# Side-chain recognition between a minibinder and an SCP2 domain

The target, an SCP2 sterol-binding domain-containing protein from Sporolactobacillaceae: MLRERSEHFIDALSQKPSLTPLYKNRRFTVEIQDGYERVWIELADGKCRLLDTEPLEVDITVSGDAQMIETLMDGRERMLLMDEEGRLEVDGTLRNLLALESLFVLTGDEADSWHHRA

The starting binder, 93 residues long: MSAAFRRILSIARLLLYAAEPAGSEGEKEKIKKKLKKFVKLIKKAKLSPEERKVADFIADLADEYMDALDDNEEDADDALDMLIEIVEAFLNQ

The two are predicted to dock like this:
Amino acid sequence: MLRERSEHFIDALSQKPSLTPLYKNRRFTVEIQDGYERVWIELADGKCRLLDTEPLEVDITVSGDAQMIETLMDGRERMLLMDEEGRLEVDGTLRNLLALESLFVLTGDEADSWHHRA
Amino acid sequence: MSAAFRRILSIARLLLYAAEPAGSEGEKEKIKKKLKKFVKLIKKAKLSPEERKVADFIADLADEYMDALDDNEEDADDALDMLIEIVEAFLNQ
């Protein structure tokens, strides 16, 4: 579930080359955990990929229950608001968190985005 | 890119670069007033679904920048930098 959702995010991002400048000049690794699985995503040199093994260091950690992680990765709500509300536990520099948040929100599936929740 | 969306990004770029050197309380208040009007302009614009998503995120982040100006200058600087990066990314594609 989390691994498949991470692959979906990476694919969605690859189909939006207009977003590449938001991470092209950045290098950071994200650990995401939903209580069942743990994944690592690397954004580096204009590429986003799923890591096969735990990296030595991570720049961002995100943890929450499976529903909250799904909401986040579908881009339905802003990561930093979810963290403020206690629905996620997020750690990282604000600059890296804002970059990651923008990628989740801006790749969100139109069918699943919250502007369609009416 | 629609003409409405390009205008939004162009206005954003002007305001965000004007905000970058603002240091005094008076300068910050002037920028906040302009950004509040800009957020309202975004909300009224007719945009495609994809453009709407980007514009609304810009508006949300602008609100967050304005709040941070009162509370935490480091957070405000980070929000401003991210806003500039997003706006430039879409203007230069």

The binder's third and fourth helices lie across the site. Helix 3 meets target K16, R78 and the stretch from E101 to G108. Helix 4 runs past target L94, R95, L98 and A99 toward R26, L22, L19 and S18.

All structures and binding effects described here are computed predictions, not laboratory measurements. Each design changes the binder of the best design so far and is compared with it.

## 1. D60→S

Binder D60, on helix 3, only grazes target R78. With serine here, predicted affinity increases greatly. S60 hydrogen-bonds to R78, while binder K53 trades its bond to the backbone of target G108 for bonds at G75 and V105. The benefit may come from this wider adjustment as well as from the hydroxyl. S60 is carried forward.

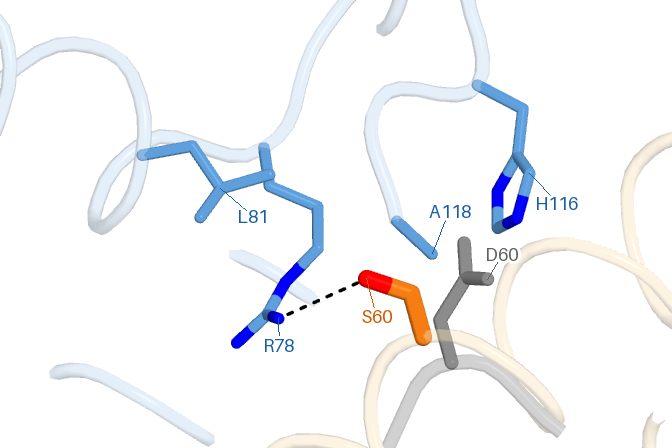
D60→S near target R78 and H116, with the old side chain gray, the new one orange and target residues blue. Throughout, dashed lines are the polar contacts of just the one model drawn; the text goes by what most predictions agree on, which may be fewer bonds.

## 2. F57→I

F57 sits in helix 3 against target R78, E101, S102, V105 and L106. The change is computed to be strongly unfavorable and is dropped. Isoleucine keeps V105 and L106 and adds W114, but loses the rest. A short, branched side chain probably cannot span the surface that a flat ring covers.

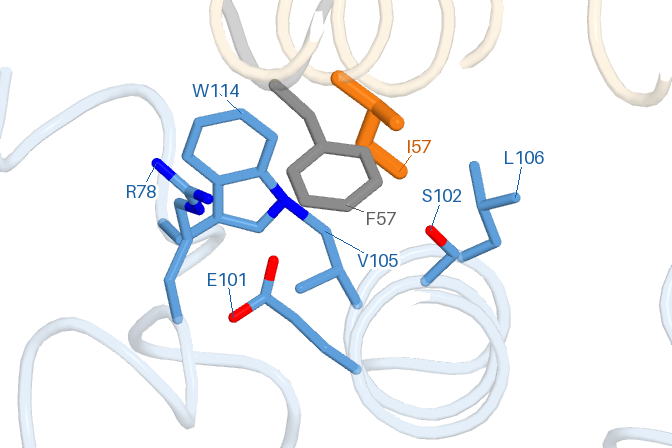
F57→I among target R78, E101, S102, V105, L106 and W114.

## 3. M82→Q

M82, on helix 4, rests against target L22, L98 and A99. Predicted affinity increases, and Q82 is kept. Glutamine still lies against L98 and adds hydrogen bonds to target R95 and S102. The salt bridge to R95 passes from binder D78 and D81 to E85. An amide seems to suit this partly polar patch, offering bonds that methionine cannot.

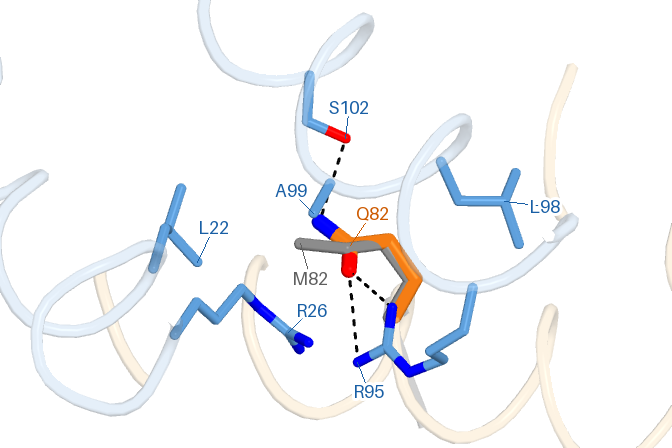
M82→Q with target L22, R95, L98, A99 and S102.

## 4. D75→E/D78→F/D81→Q/I86→L

On helix 4, D75 touches target L94, D78 touches L94 and R95, D81 brushes R95, and I86 meets L22 and L106. The combination is computed to be unfavorable and is set aside. The binder shifts: F78 and Q81 contact L94, but E75 has no lasting partner and L86 loses L106. Binder K53 also gives up its bonds to target G75 and V105. No single change can be blamed.

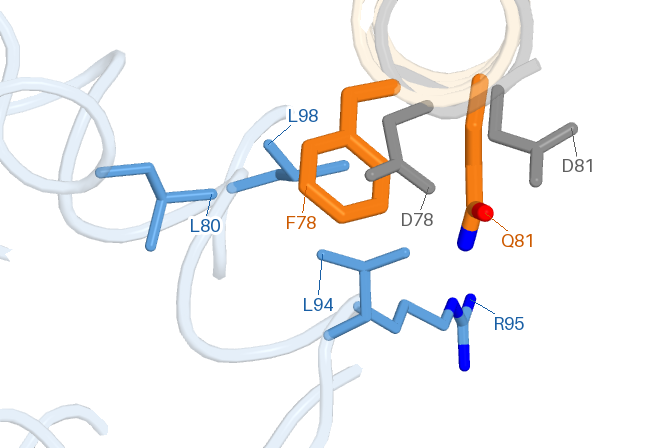
D78→F and D81→Q near target L94, R95 and L98, with the old binder laid onto the new pose.

## 5. E64→K

E64, on helix 3, forms a salt bridge with target R78 but also lies near the like-charged E101. Reversing its charge decreases predicted affinity sharply, so glutamate stays. K64 lies against target L94 and L98 instead, and binder K53 loses its hold on target G75 and V105. Loss of the acidic partner for R78 is the likely cause.

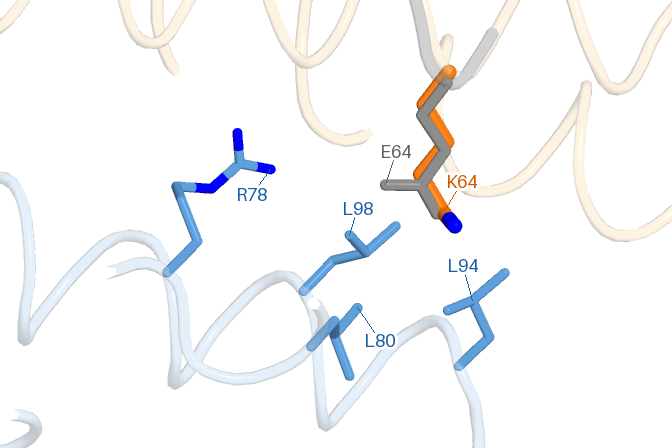
E64→K with target R78, L80, L94 and L98.

## 6. F57→W/L61→I/D78→L/Q82→I

F57 covers the patch around target S102, and L61 lightly touches R78, L98 and E101. Binder D78 and Q82 both meet target R95. Predicted affinity decreases greatly, and the design is discarded. No reliable binding arrangement emerges, so contacts cannot explain the result. Tryptophan may be too bulky, and isoleucine cannot make the bonds of Q82, but neither effect is isolated.

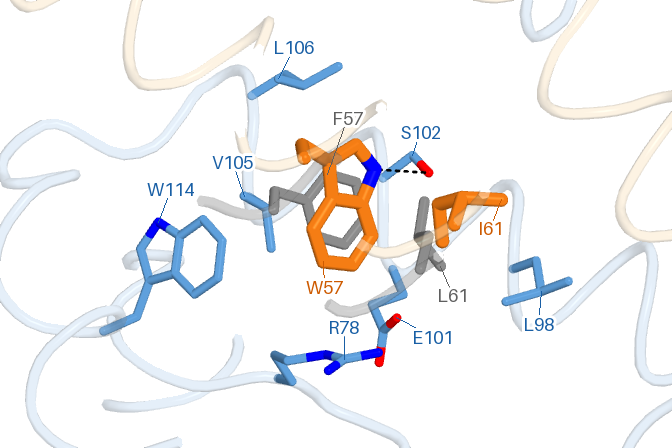
F57→W and L61→I near target R78, L98, S102 and W114.

## 7. E50→V/D56→H/F57→N/Q82→I

On helix 3, E50 skims target K16 and A111, and D56 skims W114. F57 supplies broad ring contact, and Q82 bonds to target R95 and S102. Together the changes are computed to be very unfavorable, and none is kept. V50 and H56 make little contact. N57 bonds to S102 but no longer covers target R78, E101 or V105, while I82 offers packing alone. One new hydrogen bond apparently cannot offset these losses.

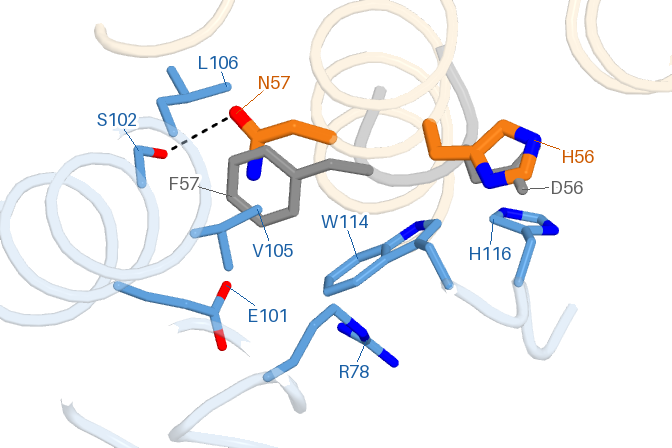
F57→N and D56→H near target R78, S102, L106 and W114.

## 8. D63→F

D63, on helix 3, has no persistent contact with the target. Predicted affinity is essentially unchanged, and the change is not adopted. Phenylalanine finds no partner either, which probably explains why so different a side chain matters so little.

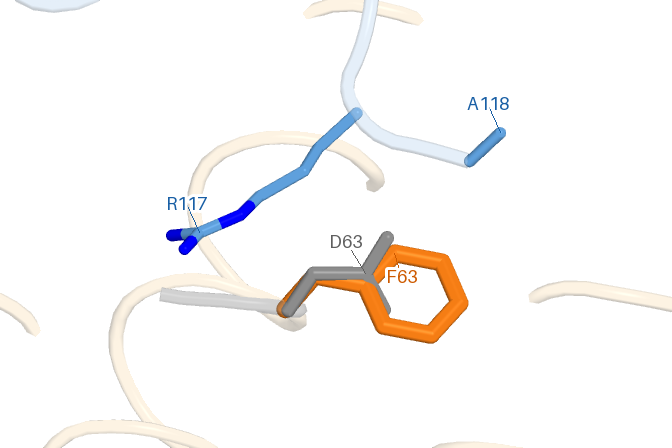
D63→F with target R117 and A118.

## 9. E50→K/F57→Y/D63→F/E64→D

All these changes lie on helix 3. E50 is marginal near target K16, F57 covers the S102 patch, D63 is free, and E64 pairs with target R78. The set is computed to be favorable and becomes the best design so far.

Y57 retains most of the ring contacts, reaches target W114, and hydrogen-bonds to E101 and to both the side chain and backbone of S102. The shorter D64 keeps the R78 bridge without the close approach to E101. K50 touches target E110, though it sits near the positive K16, and F63 remains free. The tyrosine hydroxyl and reduced repulsion between acids are plausible contributors, but their shares cannot be separated.

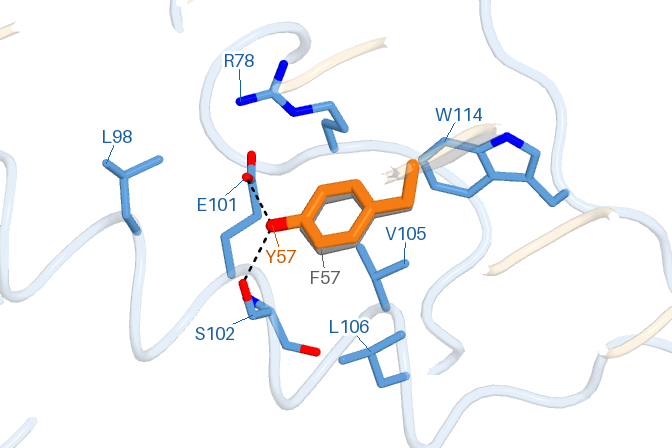
F57→Y among target R78, E101, S102, V105 and W114.

## 10. Y57→F/D64→E/D81→Q/F90→R

Y57 bonds to target E101 and S102, and D64 pairs with R78. On helix 4, D81 grazes target R95 and F90 rests on L19 and L106. Predicted affinity decreases steeply, and the design is abandoned. The binder moves, leaving F57 on W114 alone, E64 without its bridge, and Q81 and R90 without stable partners. Since F57 and E64 fitted earlier designs, the added changes may matter, perhaps especially a charge facing leucines.

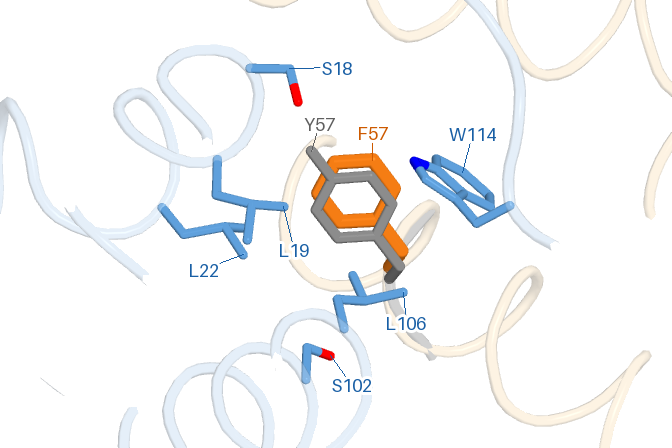
Y57→F near target S102, L106 and W114, with the old binder laid onto the new pose.

## 11. S60→D

S60 hydrogen-bonds to target R78. Restoring aspartate is computed to be about neutral, so serine remains. D60 now lies against target R78 and H116 and bonds to the backbone of R117. These contacts may compensate in the present setting, suggesting that the large predicted advantage of serine in design 1 depends on the surrounding residues.

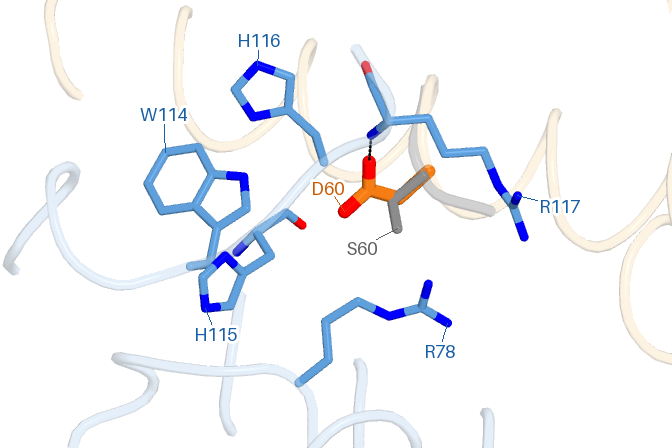
S60→D with target R78, H116 and R117.

## 12. D78→K/D81→P/E85→D/I86→V

Binder D78 and D81 lie by target R95, E85 forms salt bridges with R26 and R95, and I86 contacts L22 and L106. Predicted affinity decreases, and these changes are left behind. K78 keeps only L94, P81 has no regular contact, D85 loses the bridges, and V86 loses L22. Reduced contact and a proline within helix 4 could both contribute.

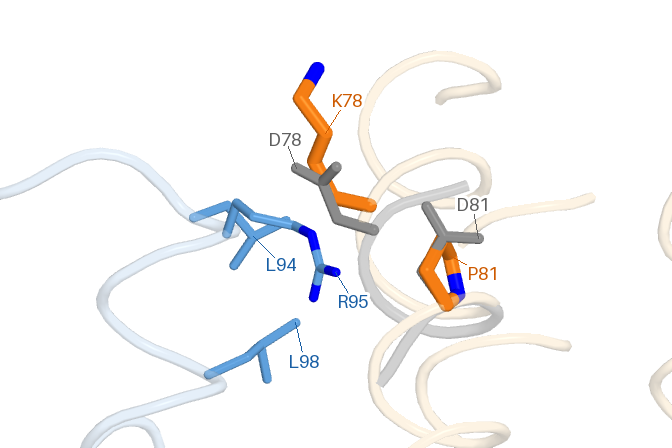
D78→K and D81→P near target L94, R95 and L98.

## 13. K53→E/S60→K/L61→F/F90→A

K53 bonds to the backbone of target G75 and V105, S60 bonds to R78, L61 brushes L98 and its surroundings, and F90 meets L19 and L106. This group is computed to be highly unfavorable and is not retained. The binder's placement becomes uncertain, so any explanation is tentative. Glutamate cannot donate hydrogen bonds as lysine does, and K60 would bring positive charge toward target R78.

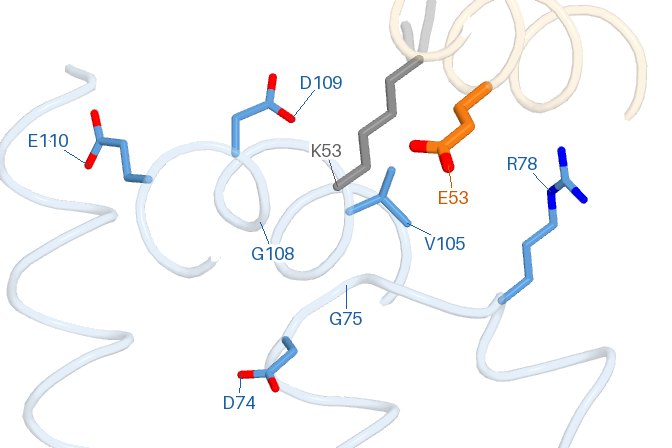
K53→E near target D74, G75, V105 and E110.

## 14. F90→L

F90, near the end of helix 4, lies against target L19 and L106. Predicted affinity hardly moves, and phenylalanine stays. L90 makes no consistent contact, while binder I86 gains one with target S102. The ring therefore appears dispensable when replaced on its own by a smaller nonpolar group.

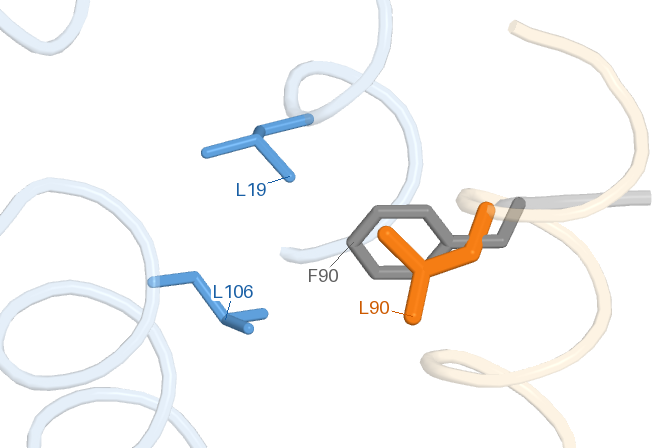
F90→L with target L19 and L106.

## 15. K53→A

Besides its backbone bonds to target G75 and V105, K53 lies along V105 and W114. Trimming it to alanine produces a large decrease in predicted affinity, so lysine is retained. The binder adopts a different position, with A53 against target R78 and E101. This isolated change suggests that the long chain and its ammonium tip hold helix 3 in register.

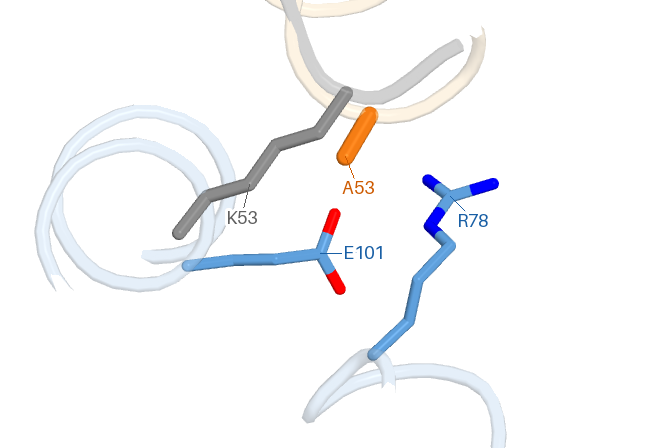
K53→A near target R78 and E101, with the old binder laid onto the new pose.

## 16. E85→D

E85 reaches from helix 4 to form salt bridges with target R26 and R95. Shortening it is computed to make little difference and is not carried forward. D85 loses both bridges and only skims target L22. These pairs may be worth little because water competes for the charges, and their loss alone seems insufficient to explain design 12.

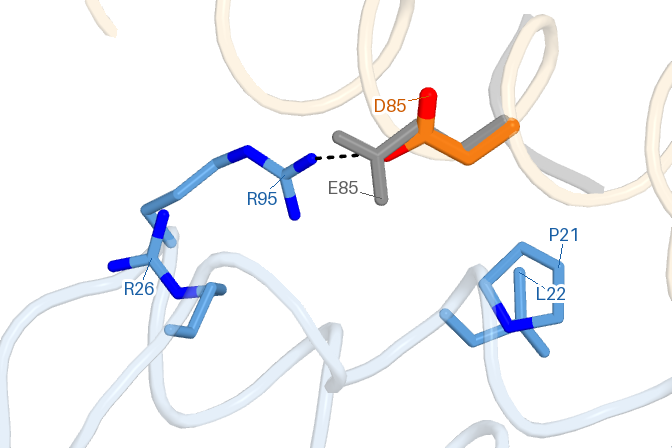
E85→D with target L22, R26 and R95.

## 17. A89→M

A89, late in helix 4, touches target L22. With methionine, predicted affinity stays about level, and alanine is kept. M89 spreads over target L19, P21 and L22, but binder F90 loses L19. The larger side chain may mostly take over surface that was already covered.

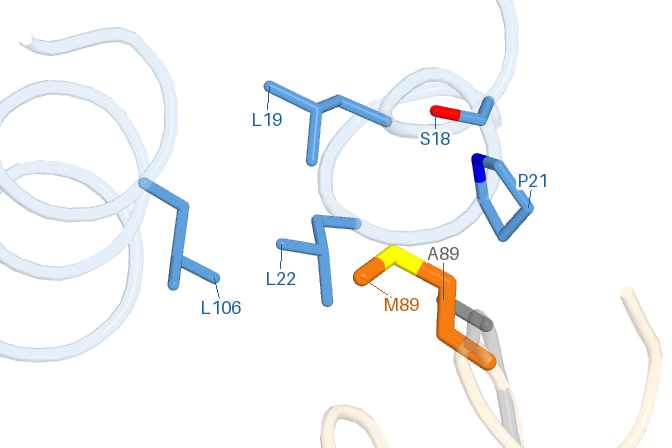
A89→M with target L19, P21 and L22.

## 18. Y57→R

Y57 combines ring contact around target V105 and W114 with hydrogen bonds to E101 and S102. Arginine is computed to be strongly unfavorable and is not taken up. No dependable complex is predicted, leaving no new contacts to interpret. Although arginine could pair with E101, it lacks the aromatic ring and may be repelled by target R78.

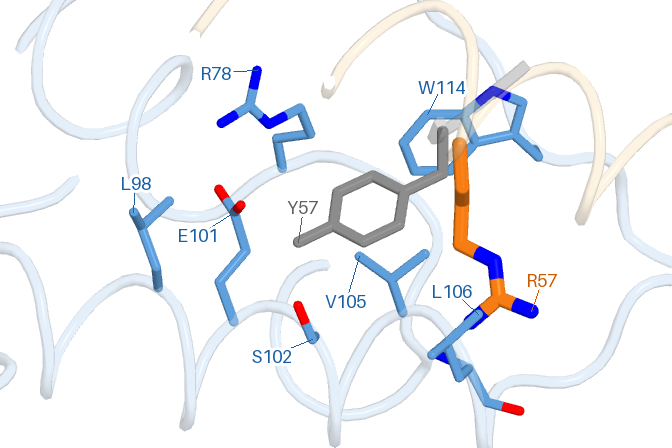
Y57→R near target R78, E101, S102 and W114, with the variant laid onto the earlier design's pose.

## The best design and what the target favors

Design 9 is the best overall, with a confidently modelled interface and much higher predicted affinity than the start. It carries E50→K/F57→Y/D60→S/D63→F/E64→D/M82→Q.

Its sequence: MSAAFRRILSIARLLLYAAEPAGSEGEKEKIKKKLKKFVKLIKKAKLSPKERKVADYIASLAFDYMDALDDNEEDADDALDQLIEIVEAFLNQ

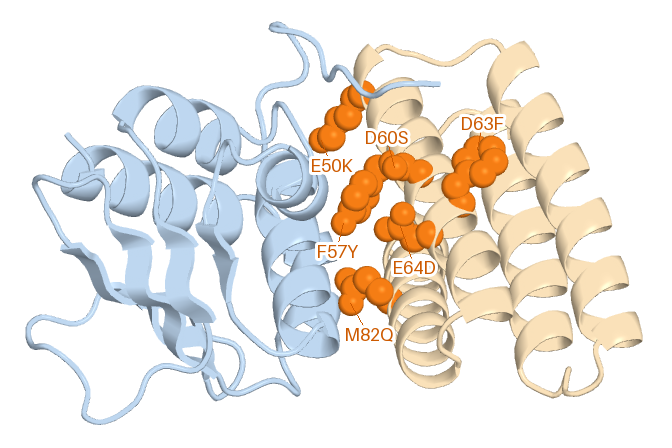
The final complex, with the target pale blue, the binder pale orange and side chains that differ from the start as orange spheres.

The predictions favor an interface anchored on binder helix 3. Position 53 calls for lysine, able to reach the backbone of target G75 and V105. Position 57 suits a phenylalanine-sized ring, with tyrosine adding bonds to target E101 and S102. Position 64 prefers an acid facing target R78. Position 60 suits a small polar residue, with serine and aspartate comparable in the final setting.

On helix 4, the predictions favor glutamine over methionine at 82, where it bonds to target R95 and S102. Binder I86 supplies nonpolar contact with target L22 and L106, although its contribution is never isolated. Positions 85, 89 and 90 tolerate the single changes tried, as does 63 on helix 3.

The predictions argue against truncating K53, placing isoleucine or arginine at 57, and making position 64 positive. Replacing several helix 4 contacts at once also lowers predicted affinity in the designs tried, and added nonpolar bulk at the margins brings no computed gain on its own.